Student: The target is glutamate racemase from Clostridium, with this sequence: MSIIEATCDEVKRRNISKVGLLETIFTMNGEFFKKPFTKNHIEVITPTDEEREFVNQKISQELELGIVKEETLLAFLKIIQRMKVENGIQAIILGCTEFPLLVKGVKTPVDCLDTMQIHIETLVNMIIDN

The starting minibinder is: MDELQEAIREVKRKIREIQRKIDRVAEELERNPHLSKSTKEQYVQRLRVYRKQYRRLRDEAAMLVEARRRRNQ

Folding the sequences together gives this model.
Amino acid sequence: MSIIEATCDEVKRRNISKVGLLETIFTMNGEFFKKPFTKNHIEVITPTDEEREFVNQKISQELELGIVKEETLLAFLKIIQRMKVENGIQAIILGCTEFPLLVKGVKTPVDCLDTMQIHIETLVNMIIDN
Amino acid sequence: MDELQEAIREVKRKIREIQRKIDRVAEELERNPHLSKSTKEQYVQRLRVYRKQYRRLRDEAAMLVEARRRRNQ
Repeated sequence: MSIIEATCDEVKRRNISKVGLLETIFTMNGEFFKKPFTKNHIEVITPTDEEREFVNQKISQELELGIVKEETLLAFLKIIQRMKVENGIQAIILGCTEFPLLVKGVKTPVDCLDTMQIHIETLVNMIIDN
Repeated sequence: MDELQEAIREVKRKIREIQRKIDRVAEELERNPHLSKSTKEQYVQRLRVYRKQYRRLRDEAAMLVEARRRRNQ
């Protein structure tokens, strides 16, 4: 079971039908991440074109370099808030390992899904429940 | 690049290494669906170690990021 499949299973378990995704632009624009969600009637919502370019740029120029700026955090929270209000997302998938660092200790508009933590817990439960 | 920045990068590198180890366990489980009980227990123990290491690294990274944020204010 991949990290994407494990994340999809957790979203299903929470009865979420609309989930946001913040990732690299390759992932946000691609179908490979969204396919298991679509099969399960879960809509994966990504930011606007301009917002996706901004998120992708900040990942490469700041987060991957270990730089965390308050203004970048506030901008990401504003994007997540817009997706909650306008698109009705019920949670946000933070697909890069850098995102949990950015939002740690911060109140977010919707629950943030830590895909690495979800993957580990799903694999453990699969083994134990067999 | 300063000491805090380098420490943050090193923690992130270690987190990515744990990600690769978890992916390998997932691949091994898919290739071997009929594992013995003792082998399944070994995988569970490995994954619990990875979870503990990940949580510790995540907490350390958050502390370093907060320290840098305060310094830059």

Tutor: All structures and binding outcomes here are predictions, with no measurements behind them.

Student: What does I15→Y in the binder's first helix do?

Tutor: Predicted binding is reduced. I15 rests against target T97 and M116, whereas tyrosine keeps T97 but trades M116 for L101. The larger ring may fit this spot less well, so we keep the starting design.

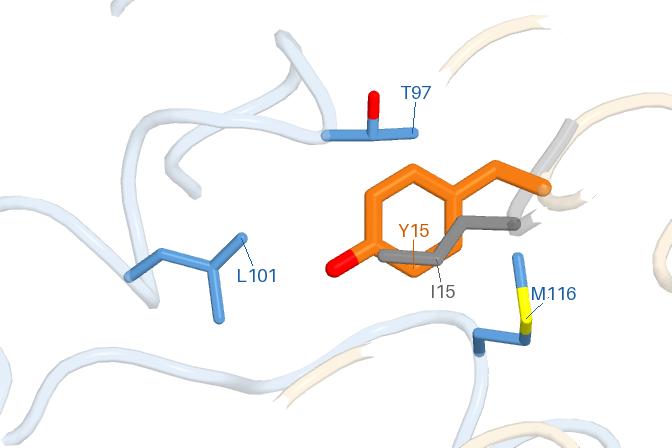
Close-up of binder I15→Y with target T97, L101 and M116, showing the old side chain in gray, the new in orange and target residues in blue. Each close-up shows one of several predicted models, with close polar atoms joined by dashes; the text follows the consensus of the predictions, so the two can differ.

Student: What about L47→T, in the second helix?

Tutor: The modelled interaction gets much weaker, and no reliable binding arrangement emerges. L47 lies against target L123 and V124. Threonine is shorter and more polar, so it probably covers that hydrophobic patch poorly.

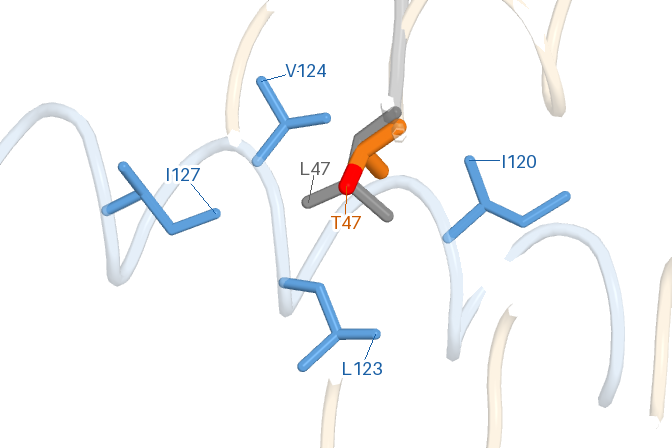
L47→T with target I120, L123, V124 and I127.

Student: And K40→R together with L47→R?

Tutor: This mutant is expected to reduce affinity greatly, and its placement is uncertain. In the incumbent, K40 touches target I127. Its substitution preserves the charge, while arginine at 47 would bring charge into the hydrophobic patch. That makes 47 the likelier cause, though the effects aren't separated.

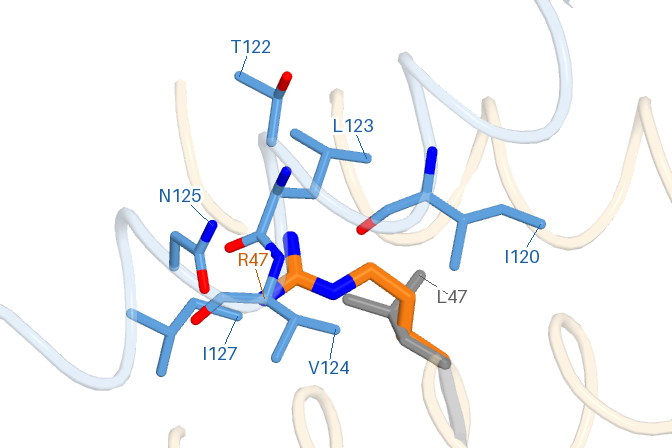
L47→R, laid onto the earlier design's pose, with target I120, L123, V124 and I127.

Student: How does A26→L with R69→K fare?

Tutor: Predicted binding is sharply reduced, with no dependable model of the complex. Binder A26 sits against target L123, while R69 only grazes target V68 and E70. Leucine may be too bulky where alanine lets the helices approach closely, but the lysine could also contribute.

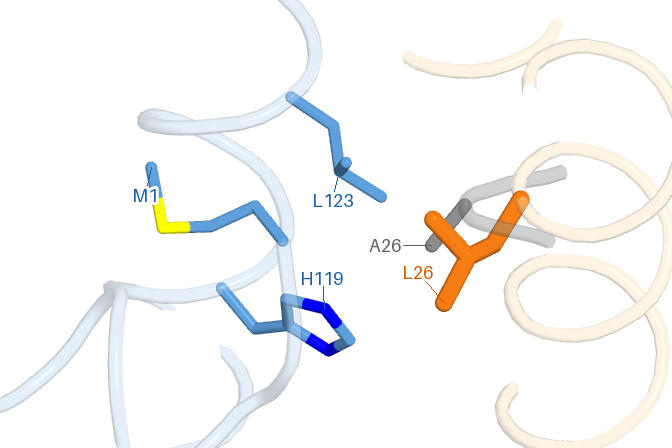
A26→L with target M1, H119 and L123.

Student: Suppose we combine I22→M and L47→V.

Tutor: The modelled interaction becomes far weaker. Methionine keeps I22's contacts with target H119 and I120 and adds L123, while valine at 47 retains V124 but loses L123. Valine is nonpolar but short, so reach may matter at 47, although methionine could share the blame.

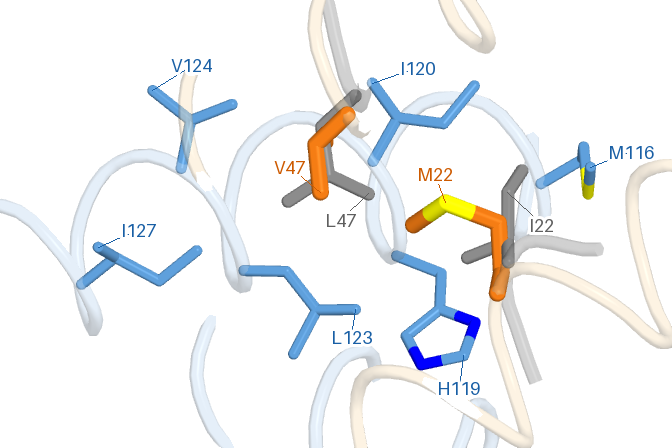
I22→M and L47→V with target H119, I120, L123 and V124.

Student: What happens with R68→Y, near the end of the second helix?

Tutor: It is expected to enhance affinity. Arginine hydrogen-bonds to the backbone of target G66 and touches I67; tyrosine instead lies against target V68. A ring may suit this nonpolar loop better than a flexible, charged chain. Binder R69 also gains a hydrogen bond to the target's L102 backbone. This mutant becomes the incumbent.

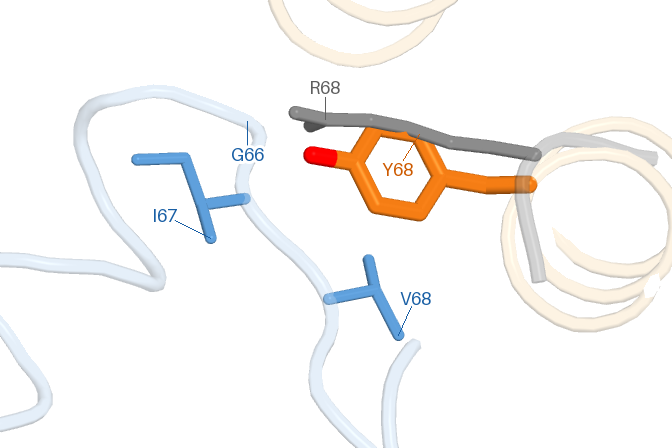
R68→Y with target G66, I67 and V68.

Student: And V65→Y on that background?

Tutor: Predicted binding is improved, and we carry Y65 forward. Valine reaches only target V68, whereas tyrosine also meets L101 and L102. The ring plausibly bridges the loop and the neighboring helix, burying more hydrophobic surface and outweighing the lost salt bridge between binder R16 and target E98.

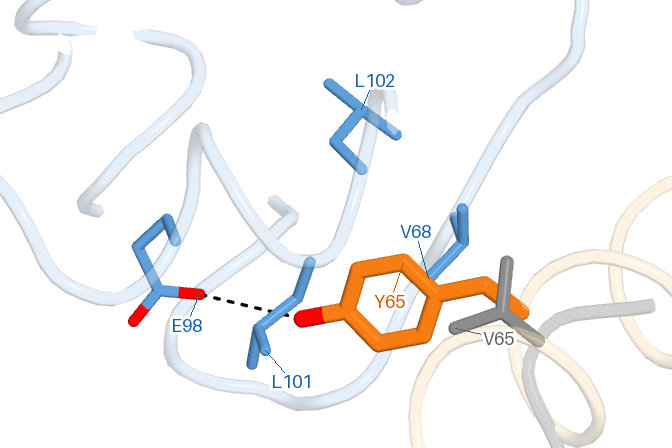
V65→Y with target V68, L101 and L102.

Student: What about I18→L with Y68→F?

Tutor: Predicted binding is essentially unchanged, so the incumbent stays. Leucine touches target M116 as isoleucine does. In the incumbent, Y68 now contacts target I67 as well as V68, and phenylalanine keeps both, suggesting that the hydroxyl is dispensable here.

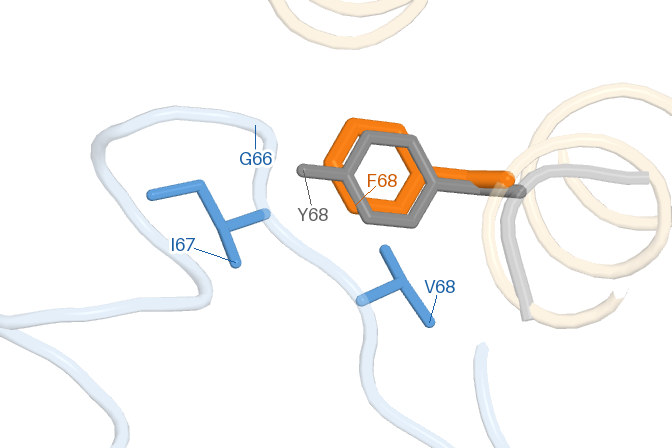
Y68→F with target G66, I67 and V68.

Student: What comes of R51→M and Y54→R, midway along the second helix?

Tutor: Together they are expected to reduce affinity substantially. Methionine keeps R51's contact with target I120 but loses its salt bridge to E121. Y54 hydrogen-bonds to target D114 and leans on M116 and Q117, while arginine hardly engages any of them, despite D114's opposite charge. Either loss could matter.

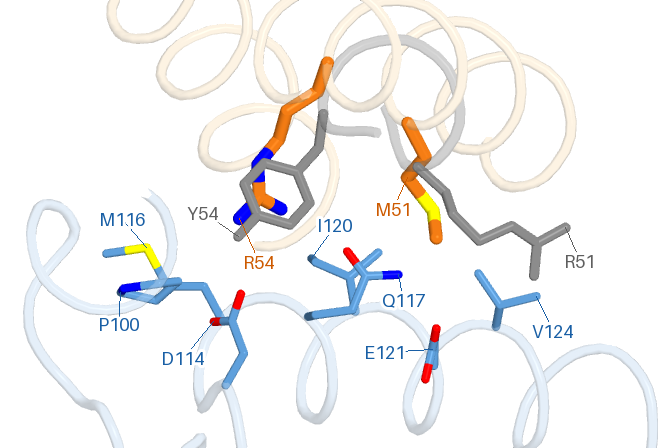
R51→M and Y54→R with target D114, M116, Q117, I120 and E121.

Student: How about I15→P?

Tutor: The modelled interaction gets much weaker. Proline still touches target T97 and M116 but loses the incumbent's contact with L101, and binder K12 loses its salt bridge to target E98. Proline also lacks the backbone NH that a helix uses for hydrogen bonding, so it probably destabilizes the first helix.

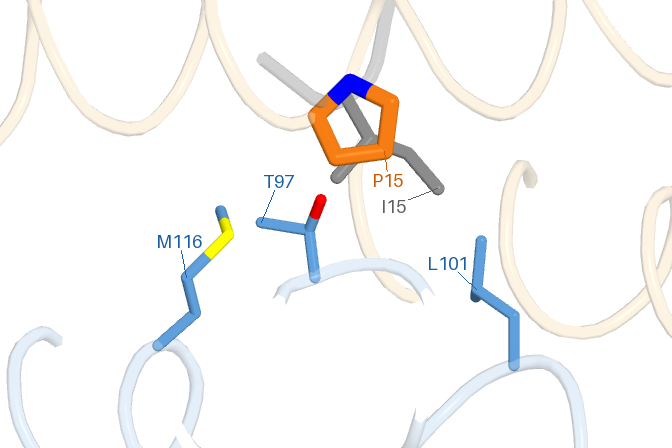
I15→P with target T97, L101 and M116.

Student: What do R51→E and A61→S do?

Tutor: They leave predicted binding about the same, and neither is kept. Glutamate replaces the salt bridge to target E121 with a nearby like charge, but still touches I120 and hydrogen-bonds to Q117. Serine meets target L101 as alanine does. The bridge looks expendable, though new contacts may compensate, including a restored salt bridge between binder R16 and target E98.

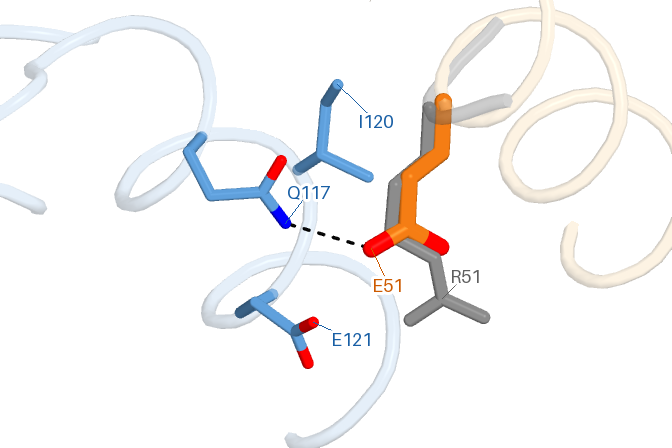
R51→E with target Q117, I120 and E121.

Student: And K40→R paired with Y65→F?

Tutor: Predicted binding is greatly reduced. Arginine still touches target I127 but lacks the hydrogen bond that the incumbent's K40 makes to the N130 backbone. Phenylalanine retains tyrosine's contacts with target V68, L101 and L102. These modest differences don't explain so large a drop, and neither substitution can be singled out.

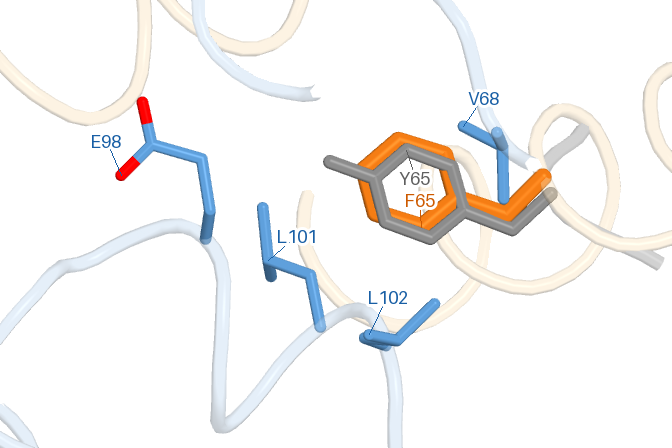
Y65→F with target V68, E98, L101 and L102.

Student: What does V44→R give?

Tutor: It is expected to reduce affinity. Arginine keeps valine's contact with target I127 and reaches I128, but binder K40 loses its hold on target I127 and N130. A long, charged chain may crowd its neighbor while being a poor match for isoleucines.

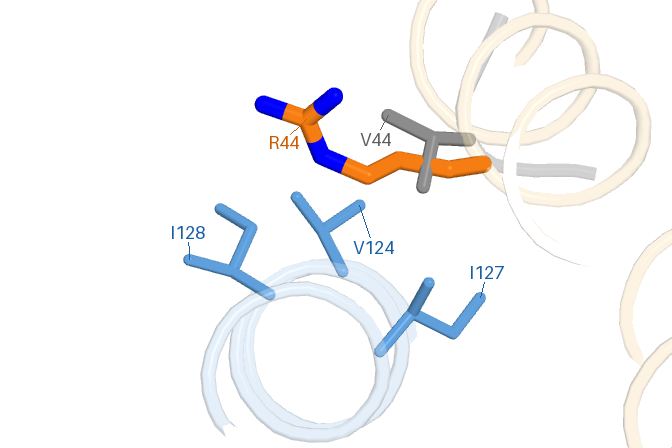
V44→R with target V124, I127 and I128.

Student: What about R9→L and K12→M in the first helix?

Tutor: The modelled interaction gets stronger, making this the incumbent. Leucine takes over arginine's contacts with target L65 and G66. Methionine gives up lysine's hydrogen bond to the target's L63 backbone and its salt bridge to E98, but stays against E98 and L101 and adds T97. Binder R16 now pairs with target E98. Nonpolar chains may be cheaper to bury here, though the credit belongs to the pair.

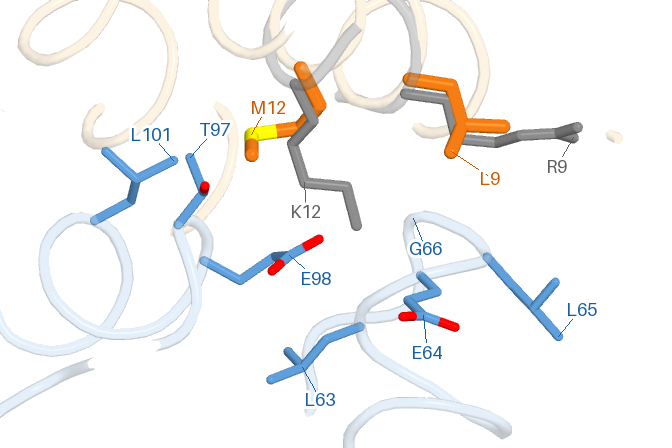
R9→L and K12→M with target L65, G66, T97, E98 and L101.

Student: How does I22→V with R69→M compare?

Tutor: Predicted binding barely changes, so we keep the incumbent. Valine holds target H119 and I120 but loses the M116 contact that I22 has by now acquired. Methionine lies along target V68, K69, E70 and L73 as arginine does, without the salt bridge to E70. Both losses seem tolerable.

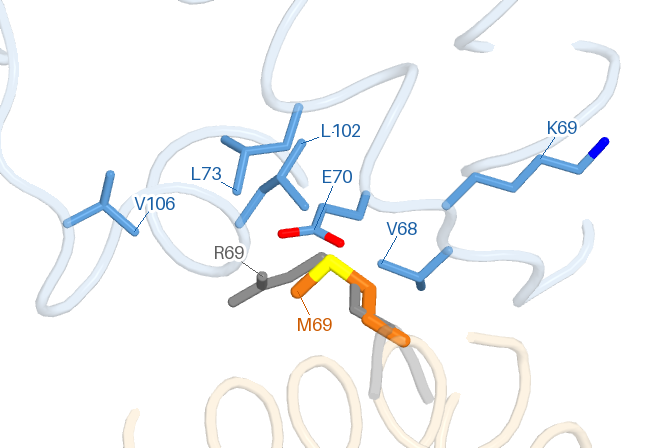
R69→M with target V68, K69, E70 and L73.

Student: And Y54→D alone?

Tutor: Affinity is expected to fall steeply. Aspartate still touches target M116 and I120, but loses Q117 and the hydrogen bond to D114. It offers less surface and brings negative charge toward an acidic residue. Since the mutant with arginine here also fares badly, tyrosine's ring and hydroxyl seem a better match than either charge.

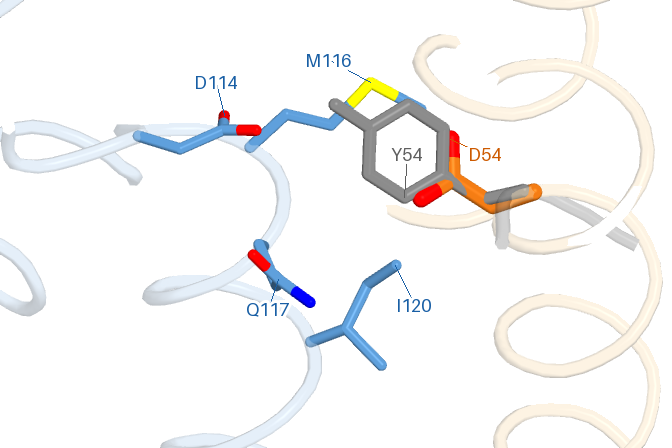
Y54→D with target D114, M116, Q117 and I120.

Student: What if I22→V comes with H34→N?

Tutor: Predicted binding is practically unchanged, and the incumbent stands. Valine again keeps target H119 and I120 while losing M116. Position 34 lies in the binder's connecting loop, where neither residue makes lasting contact with the target. This supports some tolerance for a smaller hydrophobic chain at 22.

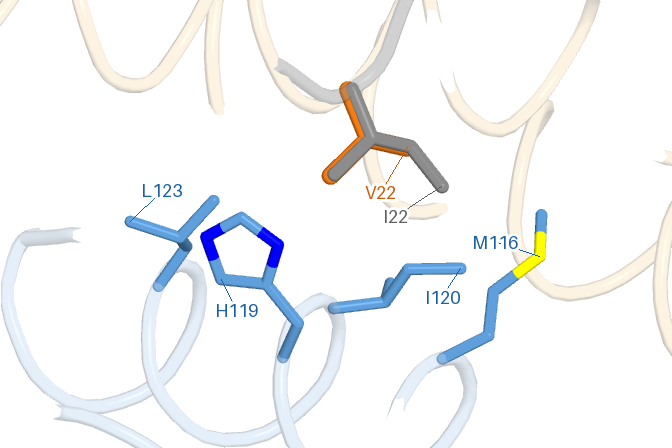
I22→V with target M116, H119, I120 and L123.

Student: What does R51→L do?

Tutor: The modelled interaction stays about as strong, so R51 remains. Leucine keeps target I120 and loses the salt bridge to E121. Position 51 apparently needs no positive charge, which points toward Y54→R as the main problem in the earlier mutant with R51→M.

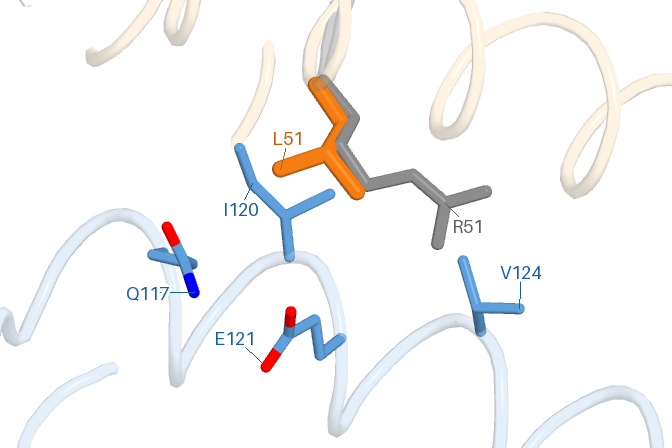
R51→L with target Q117, I120 and E121.

Student: Which design is best overall?

Tutor: The incumbent, carrying R9→L, K12→M, V65→Y and R68→Y. Its predicted binding is greatly improved over the start, and its interface is modelled with confidence. Its sequence is: MDELQEAILEVMRKIREIQRKIDRVAEELERNPHLSKSTKEQYVQRLRVYRKQYRRLRDEAAMLYEAYRRRNQ

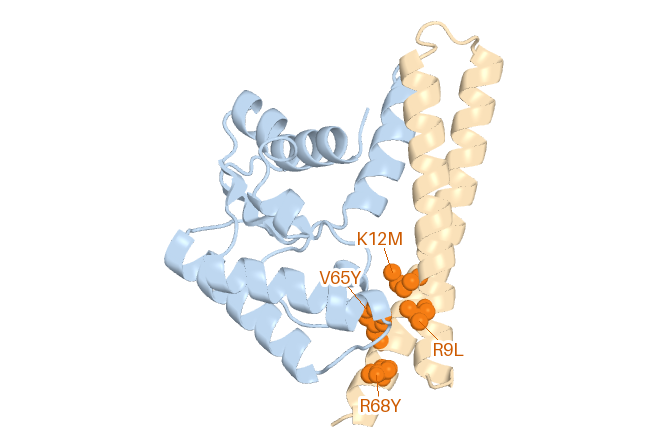
The final complex, with the target in pale blue, the binder in pale orange and side chains differing from the start as orange spheres.

Student: So what does this target want from a binder?

Tutor: The predictions favor hydrophobic coverage of two regions. Along the target helix from M116 to I127, they favor leucine at binder position 47, tyrosine at 54 with its hydrogen bond to target D114, and compact nonpolar chains at 15, 22, 44 and probably 26. Across the target's L65 to V68 stretch and its T97 to L102 surface, they favor leucine and methionine together at binder 9 and 12, tyrosine at 65 and an aromatic ring at 68.

Binder positions 51 and 69 appear able to do without their salt bridges. The predictions argue against tyrosine or proline at 15, arginine at 44, short or charged chains at 47, and charge at 54. A26→L, K40→R and Y65→F also call for caution, though each appears only alongside another substitution.